The most distinctive residue of this site is a proline. It sits in a loop of the target where three prolines and two acidic residues follow one another, giving a binder a firm, greasy surface with negative charge close by. The target is a pyridoxamine 5'-phosphate oxidase family protein from a Gammaproteobacteria bacterium, and the binder is a minibinder of 81 residues.

Target sequence: MDTTIAGAIAERGTLAYLISVGDDGPHTGNVQVELRGPRLYCALGTSASRNVGVQPAVSLLWPPEDPRGYALIVNGTVETGTVPDQAGDAGLVPIRLTKAVWHRPGLPTDPSSPCTSDCVRVEIGASA

Starting binder sequence: GKVRRKMKLYFDDGTIITANKTVDEDDPSDVEIESVEFNGDPIDGVTFSPNEISFSSKKYSLQEIAQLVLFIYLVFRFDNS

Structure prediction before any mutation:
């Protein structure tokens, strides 16, 4: 599994679950993402748009491909107040990425690890 | 017939999530959640579809919610296949 964000997304594809939280609780739904530097771009549905208006932190989840495999979990912040000005970008919002990991929940396999489950950090690249 | 199954996952921050469910062996799509517990706290209102996962969130952080989403996905997607 690749430890760069570009390679990790190339392995798992562009469809992920977007997790947002607002006053009515969490919303989790599928989104298509596009990586552009240290940001992911995607369209937000009605619930996610309302949630990020309450607080902009989100998480993206690519679930494991098999029951013992790694999930890809990517945390970020939706950048409100930035409007895409490229043709074809209408409705897409940038998510500035803050952390990314390959994660396999379950029984610990290495008691000497600082993690209680398997996690491998993924490099996001240079900050903008 | 119906059988009971238990799933328990550990996360790197020490979080433990447990589910008990009843599965109909003759209809794998007929899954009943008996309980879901996040570090011992019950989670209500769990639903799953391929495009949307929901549950009642009282005061969990985004990270804890992401762990619950992953767990629920695993409970419904893989435990019955």
């Amino acid at each position: 599994m690749d430890t760069t964000i570009a390679g990790a997304i190339a392995e798992r594809g562009t469809l992920a679950y977007l997790i947002s939280v607002g006053d009515d609780g969490p919303h989790t739904g599928n989104v298509q993402v596009e990586l552009r530097g240290p940001r992911l771009y995607c369209a937000l549905g009605t619930s996610a748009s309302r949630n990020v208006g309450v607080q902009p932190a989100v998480s993206l989840l690519w679930p494991p491909e098999d029951p013992r495999g790694y999930a890809l979990i990517v945390n970020g912040t939706v950048e409100t107040g930035t409007v895409p000005d490229q043709a074809g970008d209408a409705g897409l919002v940038p998510i500035r990425l803050t952390k990314a990991v390959w994660h396999r929940p379950g029984l610990p396999t290495d008691p000497s690890s600082p993690c209680t489950s398997d996690c491998v950090r993924v490099e996001i690249g240079a900050s903008a | 017939g119906k059988v009971r199954r238990k799933m328990k996952l550990y996360f790197d921050d020490g979080t433990i999530i447990t589910a008990n469910k009843t599965v109909d062996e003759d209809d794998p799509s007929d899954v009943e959640i008996e309980s879901v517990e996040f570090n011992g706290d019950p989670i209500d209102g769990v639903t799953f579809s391929p495009n949307e996962i929901s549950f009642s969130s009282k005061k969990y952080s985004l990270q804890e919610i992401a762990q619950l989403v992953l767990f629920i996905y695993l409970v419904f997607r893989f435990d019955n296949s």

That proline is the target's Pro64, flanked by Pro63, Glu65, Asp66 and Pro67. The binder covers it with one face of its helix and with Phe78, in a loop near its end. The same helix reaches a greasy patch on the target's strands, around Ile19, Val21, Ala57, Val58 and Leu61. Elsewhere, two strands and a loop of the binder run along the target's Thr28, Asn30 and Gly106, adding backbone hydrogen bonds.

The structures are computed models, and the direction of each binding change is also a computed prediction that no measurement has confirmed.

Each round makes one mutation in the parent sequence, meaning the best design so far. A mutation is carried forward only if the prediction clearly improves.

## Round 1: leucine 74 to asparagine

What happens if the binder's helix offers a polar side chain to Pro64? In the parent sequence, Leu74 rests against that target proline, and the mutation is leucine 74 to asparagine.

It is strongly disfavored by the calculation, so Leu74 stays. The model cannot place Asn74 reliably, and no new contact can be read from it. A likely reason is polarity: asparagine's amide is a poor substitute for a greasy side chain against proline.

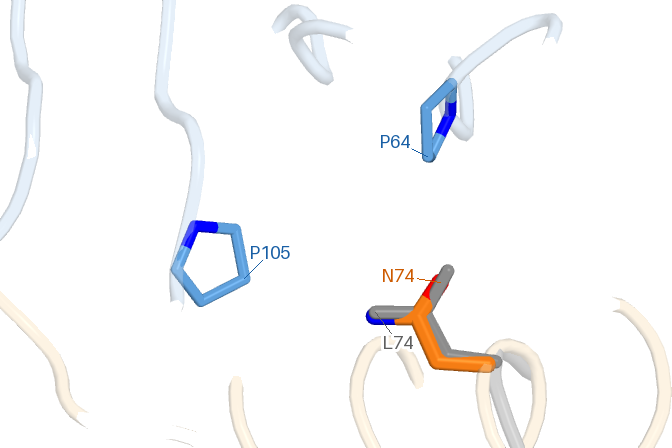
Leucine 74 to asparagine, laid onto the earlier design's pose, with the old side chain in gray, the new one in orange and the target's Pro64 and Pro105 in blue. In every panel, a dashed line is a polar contact in that particular model; the text follows the consensus of the predictions, so the two can differ.

## Round 2: phenylalanine 78 to tyrosine

Does a hydroxyl on the ring at position 78 matter? The binder's Phe78 lies in a loop and touches the target's Asp66 and Pro67. Phenylalanine 78 to tyrosine keeps the ring and adds the hydroxyl.

The mutation is expected to hurt, and the parent sequence is kept. Tyr78 still meets Pro67 but no longer touches Asp66. The added polar group may fit less comfortably here, although the contacts show only a modest loss.

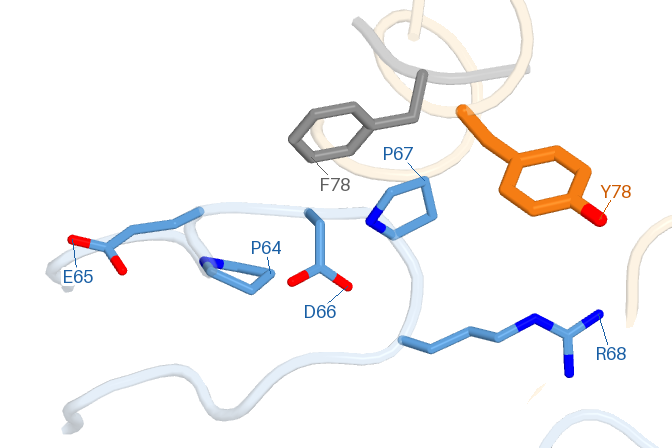
Phenylalanine 78 to tyrosine, near the target's Pro64, Asp66 and Pro67.

## Round 3: leucine 70 to phenylalanine

Is there room for a ring in the middle of the helix's contact face? The binder's Leu70 touches four target residues: Leu61, Pro64, Ala71 and Pro105. The mutation is leucine 70 to phenylalanine, which is greasy but bulkier.

It comes out far behind in the prediction, and Leu70 remains. Phe70 has no dependable position in the model. With target residues already close on several sides, size is the probable problem.

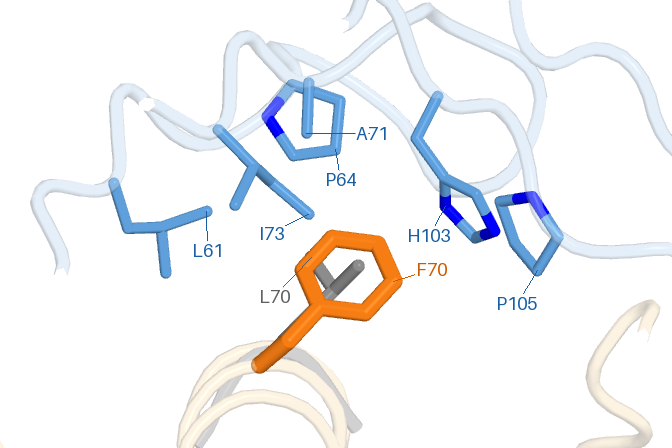
Leucine 70 to phenylalanine, among the target's Leu61, Pro64, Ala71 and Pro105.

## Round 4: phenylalanine 11 to leucine

What if a ring is removed instead? Phe11, on the binder's first strand, covers the target's His103 and Pro105. Phenylalanine 11 to leucine leaves a smaller greasy side chain without aromatic character.

This one is inferior by the score, so Phe11 stays. Leu11 is not placed with confidence, which leaves its contacts unknown. The loss fits the idea that a broad aromatic face suits a histidine and a proline better than leucine does.

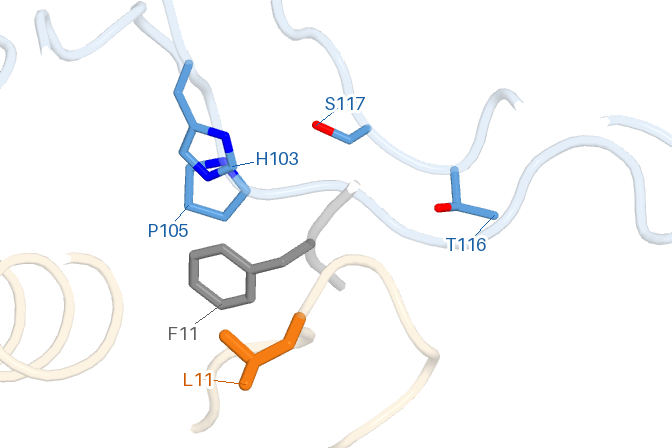
Phenylalanine 11 to leucine, beside the target's His103 and Pro105.

## Round 5: isoleucine 53 to leucine

Can two side chains of equal size and similar greasiness trade places? Ile53 sits on a binder strand, touching the target's Tyr17 and Thr28 and pairing backbone to backbone with Thr28. The mutation is isoleucine 53 to leucine.

The swap is predicted to be deleterious, and the parent sequence is unchanged. The model gives no trustworthy placement for Leu53. Size and polarity hardly differ, so the side chain's different branching may matter, but the contacts do not settle it.

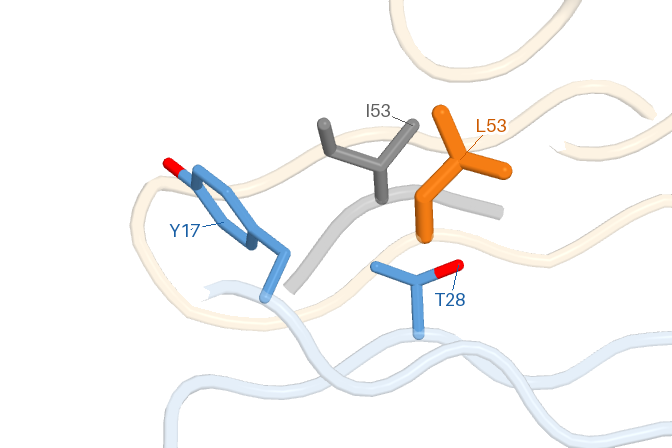
Isoleucine 53 to leucine, next to the target's Tyr17 and Thr28.

## Round 6: leucine 9 to tryptophan

Does a much larger side chain pay off at the edge of the first strand? The binder's Leu9 touches only Pro105 on the target. Leucine 9 to tryptophan adds a large aromatic surface.

The calculation calls it neutral, so it is not carried forward. Trp9 does reach further, meeting Pro105, Gly106 and Leu107, while the binder's Lys58 now lies against the target's Asp23. Why these extra contacts bring no predicted gain is not clear from the model.

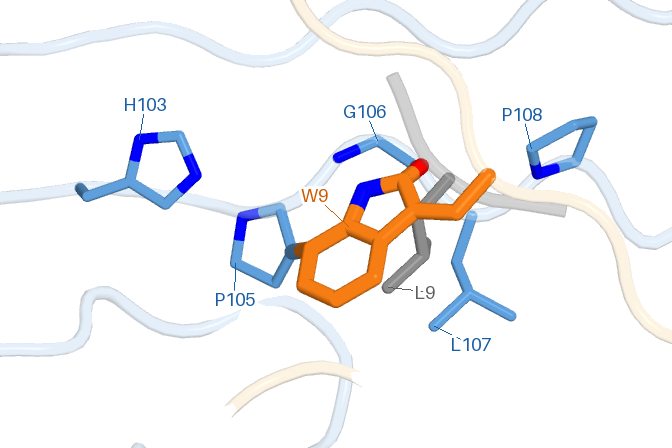
Leucine 9 to tryptophan, over the target's Pro105, Gly106 and Leu107.

## Round 7: phenylalanine 78 to arginine

With Glu65 and Asp66 nearby on the target, could a positive charge replace the ring at position 78? Phe78 of the parent sequence touches Asp66 and Pro67. The mutation is phenylalanine 78 to arginine.

The prediction puts it far behind, and Phe78 holds its place. No salt bridge can be claimed, because the model does not settle on a position for Arg78. The attraction of opposite charges apparently does not make up for the lost aromatic surface.

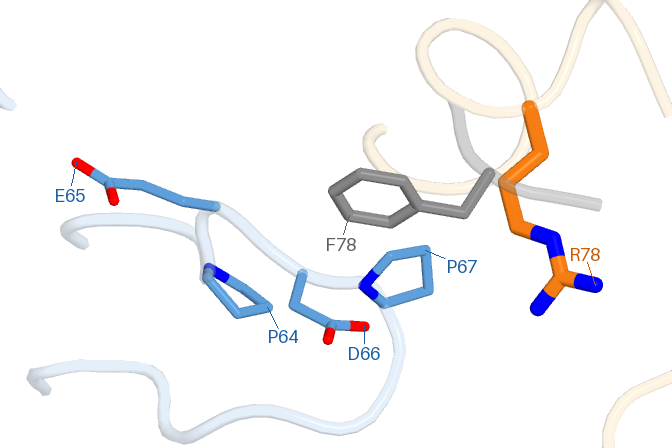
Phenylalanine 78 to arginine, facing the target's Pro64, Glu65, Asp66 and Pro67.

## Round 8: phenylalanine 78 to methionine

Is greasiness alone enough at this position? Phenylalanine 78 to methionine replaces the ring touching the target's Asp66 and Pro67 with a flexible, uncharged chain that is still greasy.

It is expected to hurt, and by a large margin, so the parent sequence stands. Met78 is not confidently positioned. Since it is still greasy, the missing piece is probably the flat aromatic ring.

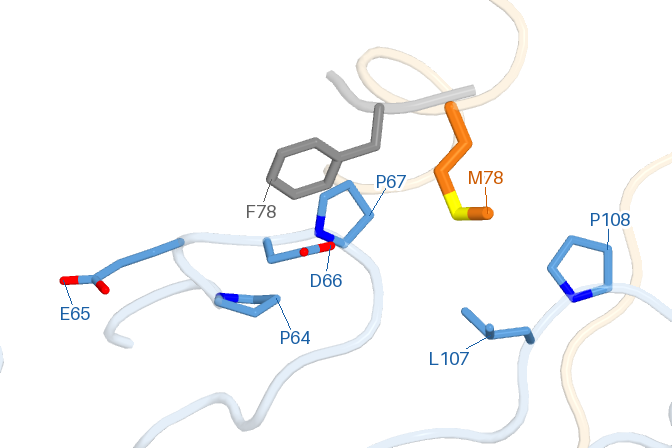
Phenylalanine 78 to methionine, near the target's Asp66, Pro67 and Leu107.

## Round 9: phenylalanine 55 to histidine

Will any ring do against the target's Pro26? The binder's Phe55, in a loop, touches that proline. Phenylalanine 55 to histidine gives a smaller and more polar ring.

By the score it is greatly inferior, and Phe55 is retained. The model offers no reliable contacts for His55. Polarity is the likely cost, since this ring meets a greasy proline.

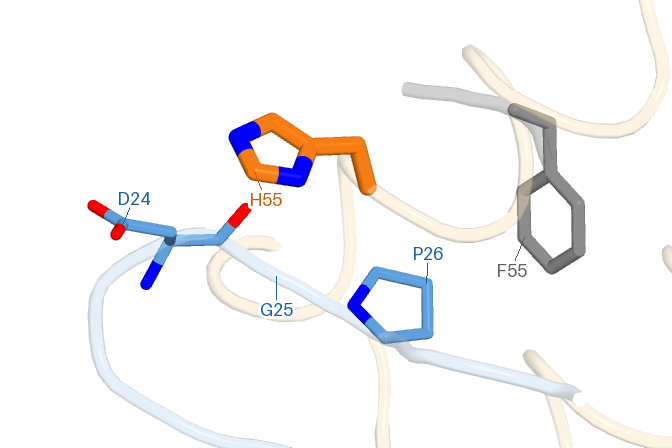
Phenylalanine 55 to histidine, laid onto the earlier design's pose, with the target's Asp24, Gly25 and Pro26.

## Round 10: phenylalanine 78 to glutamine

How does an uncharged polar chain fare at position 78? The parent's Phe78 is still the ring against the target's Asp66 and Pro67, and the mutation is phenylalanine 78 to glutamine.

The calculation strongly disfavors it, leaving the parent sequence as it was. Gln78 has no clear resting place in the model. It lacks both the ring and the greasy surface, which probably explains the drop.

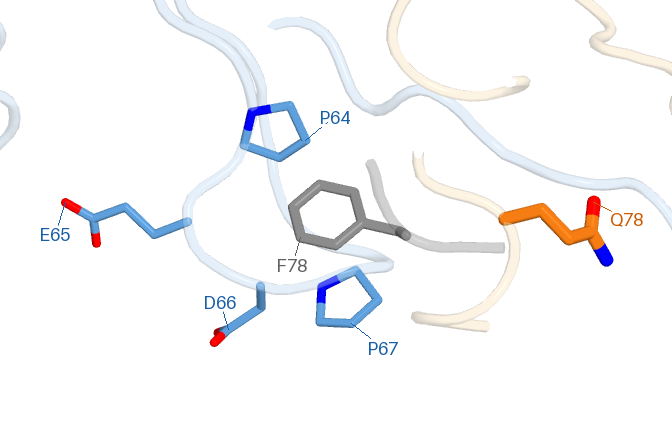
Phenylalanine 78 to glutamine, by the target's Pro64, Asp66 and Pro67.

## Round 11: leucine 62 to glutamine

Can the helix accept a polar side chain over the target's strands? The binder's Leu62 covers Ala57, Val58 and Ser59. Leucine 62 to glutamine keeps a fair length but adds an amide.

This mutation is predicted to be strongly deleterious, so Leu62 stays. Gln62 cannot be placed with confidence. An amide turned toward a mostly greasy patch would lose its contact with water for little return, a plausible source of the penalty.

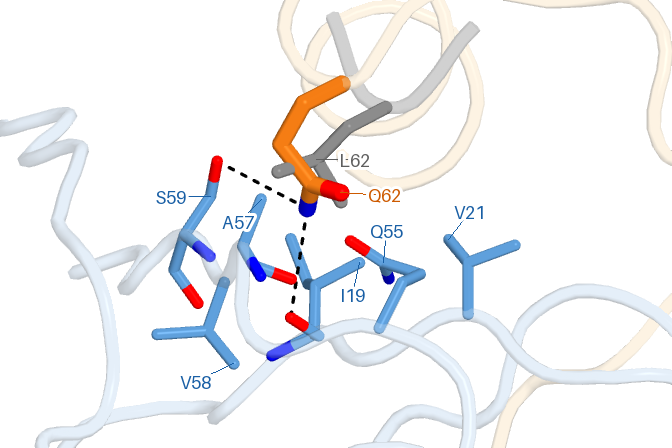
Leucine 62 to glutamine, above the target's Ala57, Val58 and Ser59.

## Round 12: glutamate 52 to aspartate

If the charge is kept, does side-chain length matter? Glu52, on a binder strand, hydrogen-bonds to the target's His27. Glutamate 52 to aspartate shortens the side chain while keeping its acid group.

It comes out behind in the prediction, and Glu52 is kept. Asp52 loses the hydrogen bond to His27 and makes only a slight contact with Thr28. The shorter acid probably falls short of the histidine.

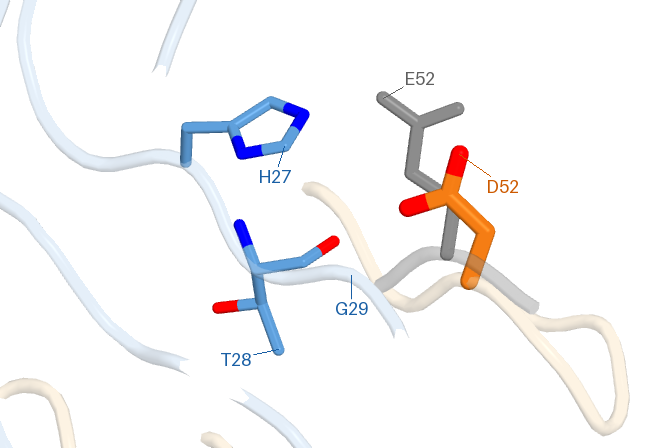
Glutamate 52 to aspartate, with the target's His27 and Thr28.

## Round 13: serine 57 to alanine

What does one small hydroxyl do beside a proline? The binder's Ser57 lies in a loop against the target's Pro26. Serine 57 to alanine removes the hydroxyl and little else.

The mutation is favored by the calculation, and by a wide margin. It is carried forward, so the parent sequence now has Ala57. The new residue touches the same Pro26, so the contacts do not explain so large a gain. Removing a polar group from beside a greasy proline may be part of it.

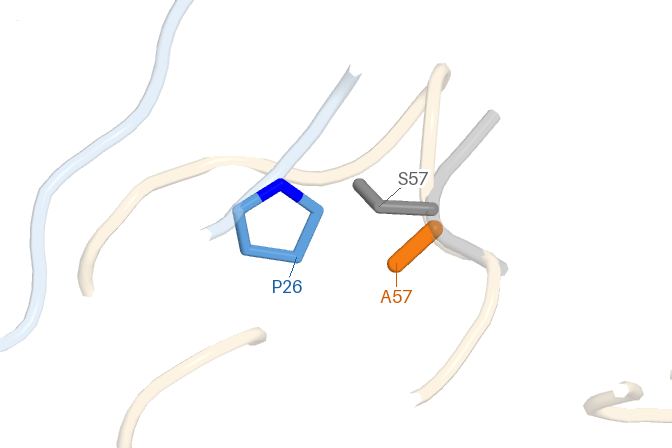
Serine 57 to alanine, against the target's Pro26.

## Round 14: phenylalanine 78 to tyrosine, again

Does tyrosine fare differently at position 78 now that Ala57 is in place? Phe78 still touches the target's Asp66 and Pro67, and phenylalanine 78 to tyrosine is tried in the new parent sequence.

This time it is predicted to be neutral, and Phe78 is retained. As before, Tyr78 keeps Pro67 and gives up Asp66. The contacts do not show why the verdict is milder than in round 2, so the cost of the hydroxyl remains uncertain.

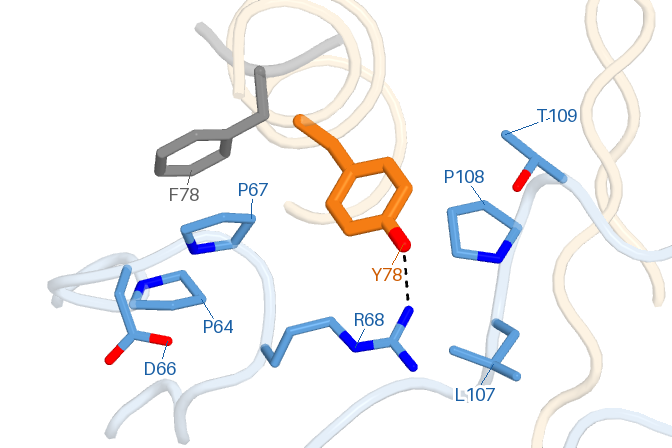
Phenylalanine 78 to tyrosine in the Ala57 parent, near the target's Pro64, Asp66 and Pro67.

## Round 15: leucine 74 to methionine

Could a longer, more flexible greasy side chain serve the helix at position 74? Leu74 touches the target's Pro64, and the mutation is leucine 74 to methionine.

It is expected to help, and the parent sequence now carries both Ala57 and Met74. Met74 touches Pro64 and also Pro67, while the binder's Phe78 gains contacts with Pro64 and Glu65. Methionine's extra reach, with no added polarity, is a reasonable explanation.

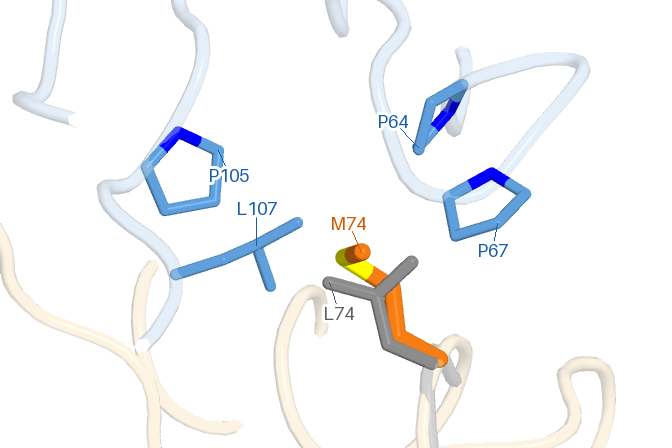
Leucine 74 to methionine, over the target's Pro64 and Pro67.

## Round 16: aspartate 12 to serine

Does the charge at position 12 contribute? Asp12 sits in a binder loop, where its backbone hydrogen-bonds to the target's Ser117. Aspartate 12 to serine removes the charge and shortens the side chain.

The prediction hardly moves, so the parent sequence keeps Asp12. Ser12 makes the same backbone hydrogen bond to Ser117. Because that bond does not come from the side chain, it is unsurprising that the exchange is tolerated.

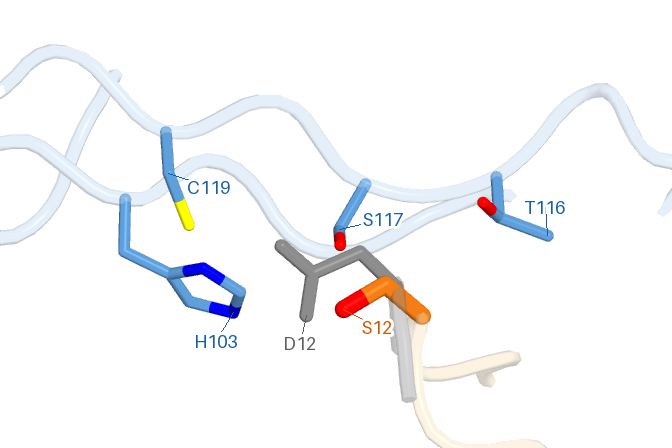
Aspartate 12 to serine, near the target's Ser117.

## The best design

The best design overall is the parent sequence from round 15, with serine 57 to alanine and leucine 74 to methionine. It is predicted to be far superior to the starting design.

Final binder sequence: GKVRRKMKLYFDDGTIITANKTVDEDDPSDVEIESVEFNGDPIDGVTFSPNEISFSAKKYSLQEIAQLVLFIYMVFRFDNS

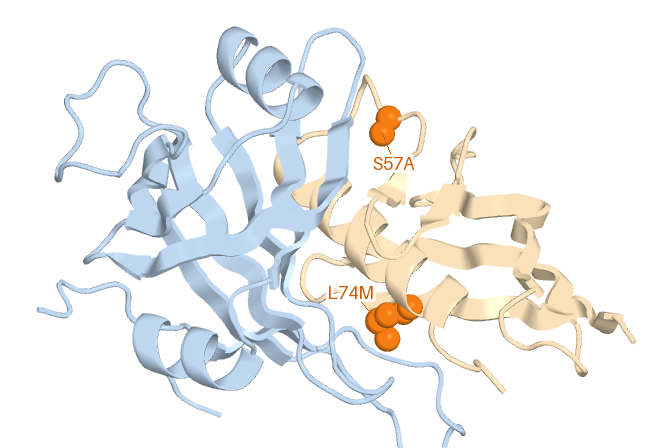
The whole final complex, with the target in pale blue, the binder in pale orange and the side chains that differ from the start as orange spheres.

## What this target wants from a binder

The predictions favor a greasy helix face against the target's strands and proline loop. Leucine is preferred at binder position 62 over glutamine, and at 70 over the bulkier phenylalanine. Position 74, facing Pro64, favors methionine over leucine and rejects asparagine.

Aromatic rings matter where the binder meets the target's prolines. Phenylalanine is favored over leucine at 11 and over histidine at 55. At 78, arginine, methionine and glutamine all fare much worse than phenylalanine, while tyrosine ranges from worse to neutral.

On the strand facing Tyr17, His27 and Thr28, the predictions prefer isoleucine at 53 and a full-length glutamate at 52. Alanine beats serine at 57, beside Pro26, though the size of that gain is unexplained. Positions 9 and 12 look tolerant: tryptophan and serine, respectively, change little there.

What to avoid, then, is polarity against the prolines and the greasy strand patch, extra bulk at position 70, and a charge at 78 meant to court the nearby acids.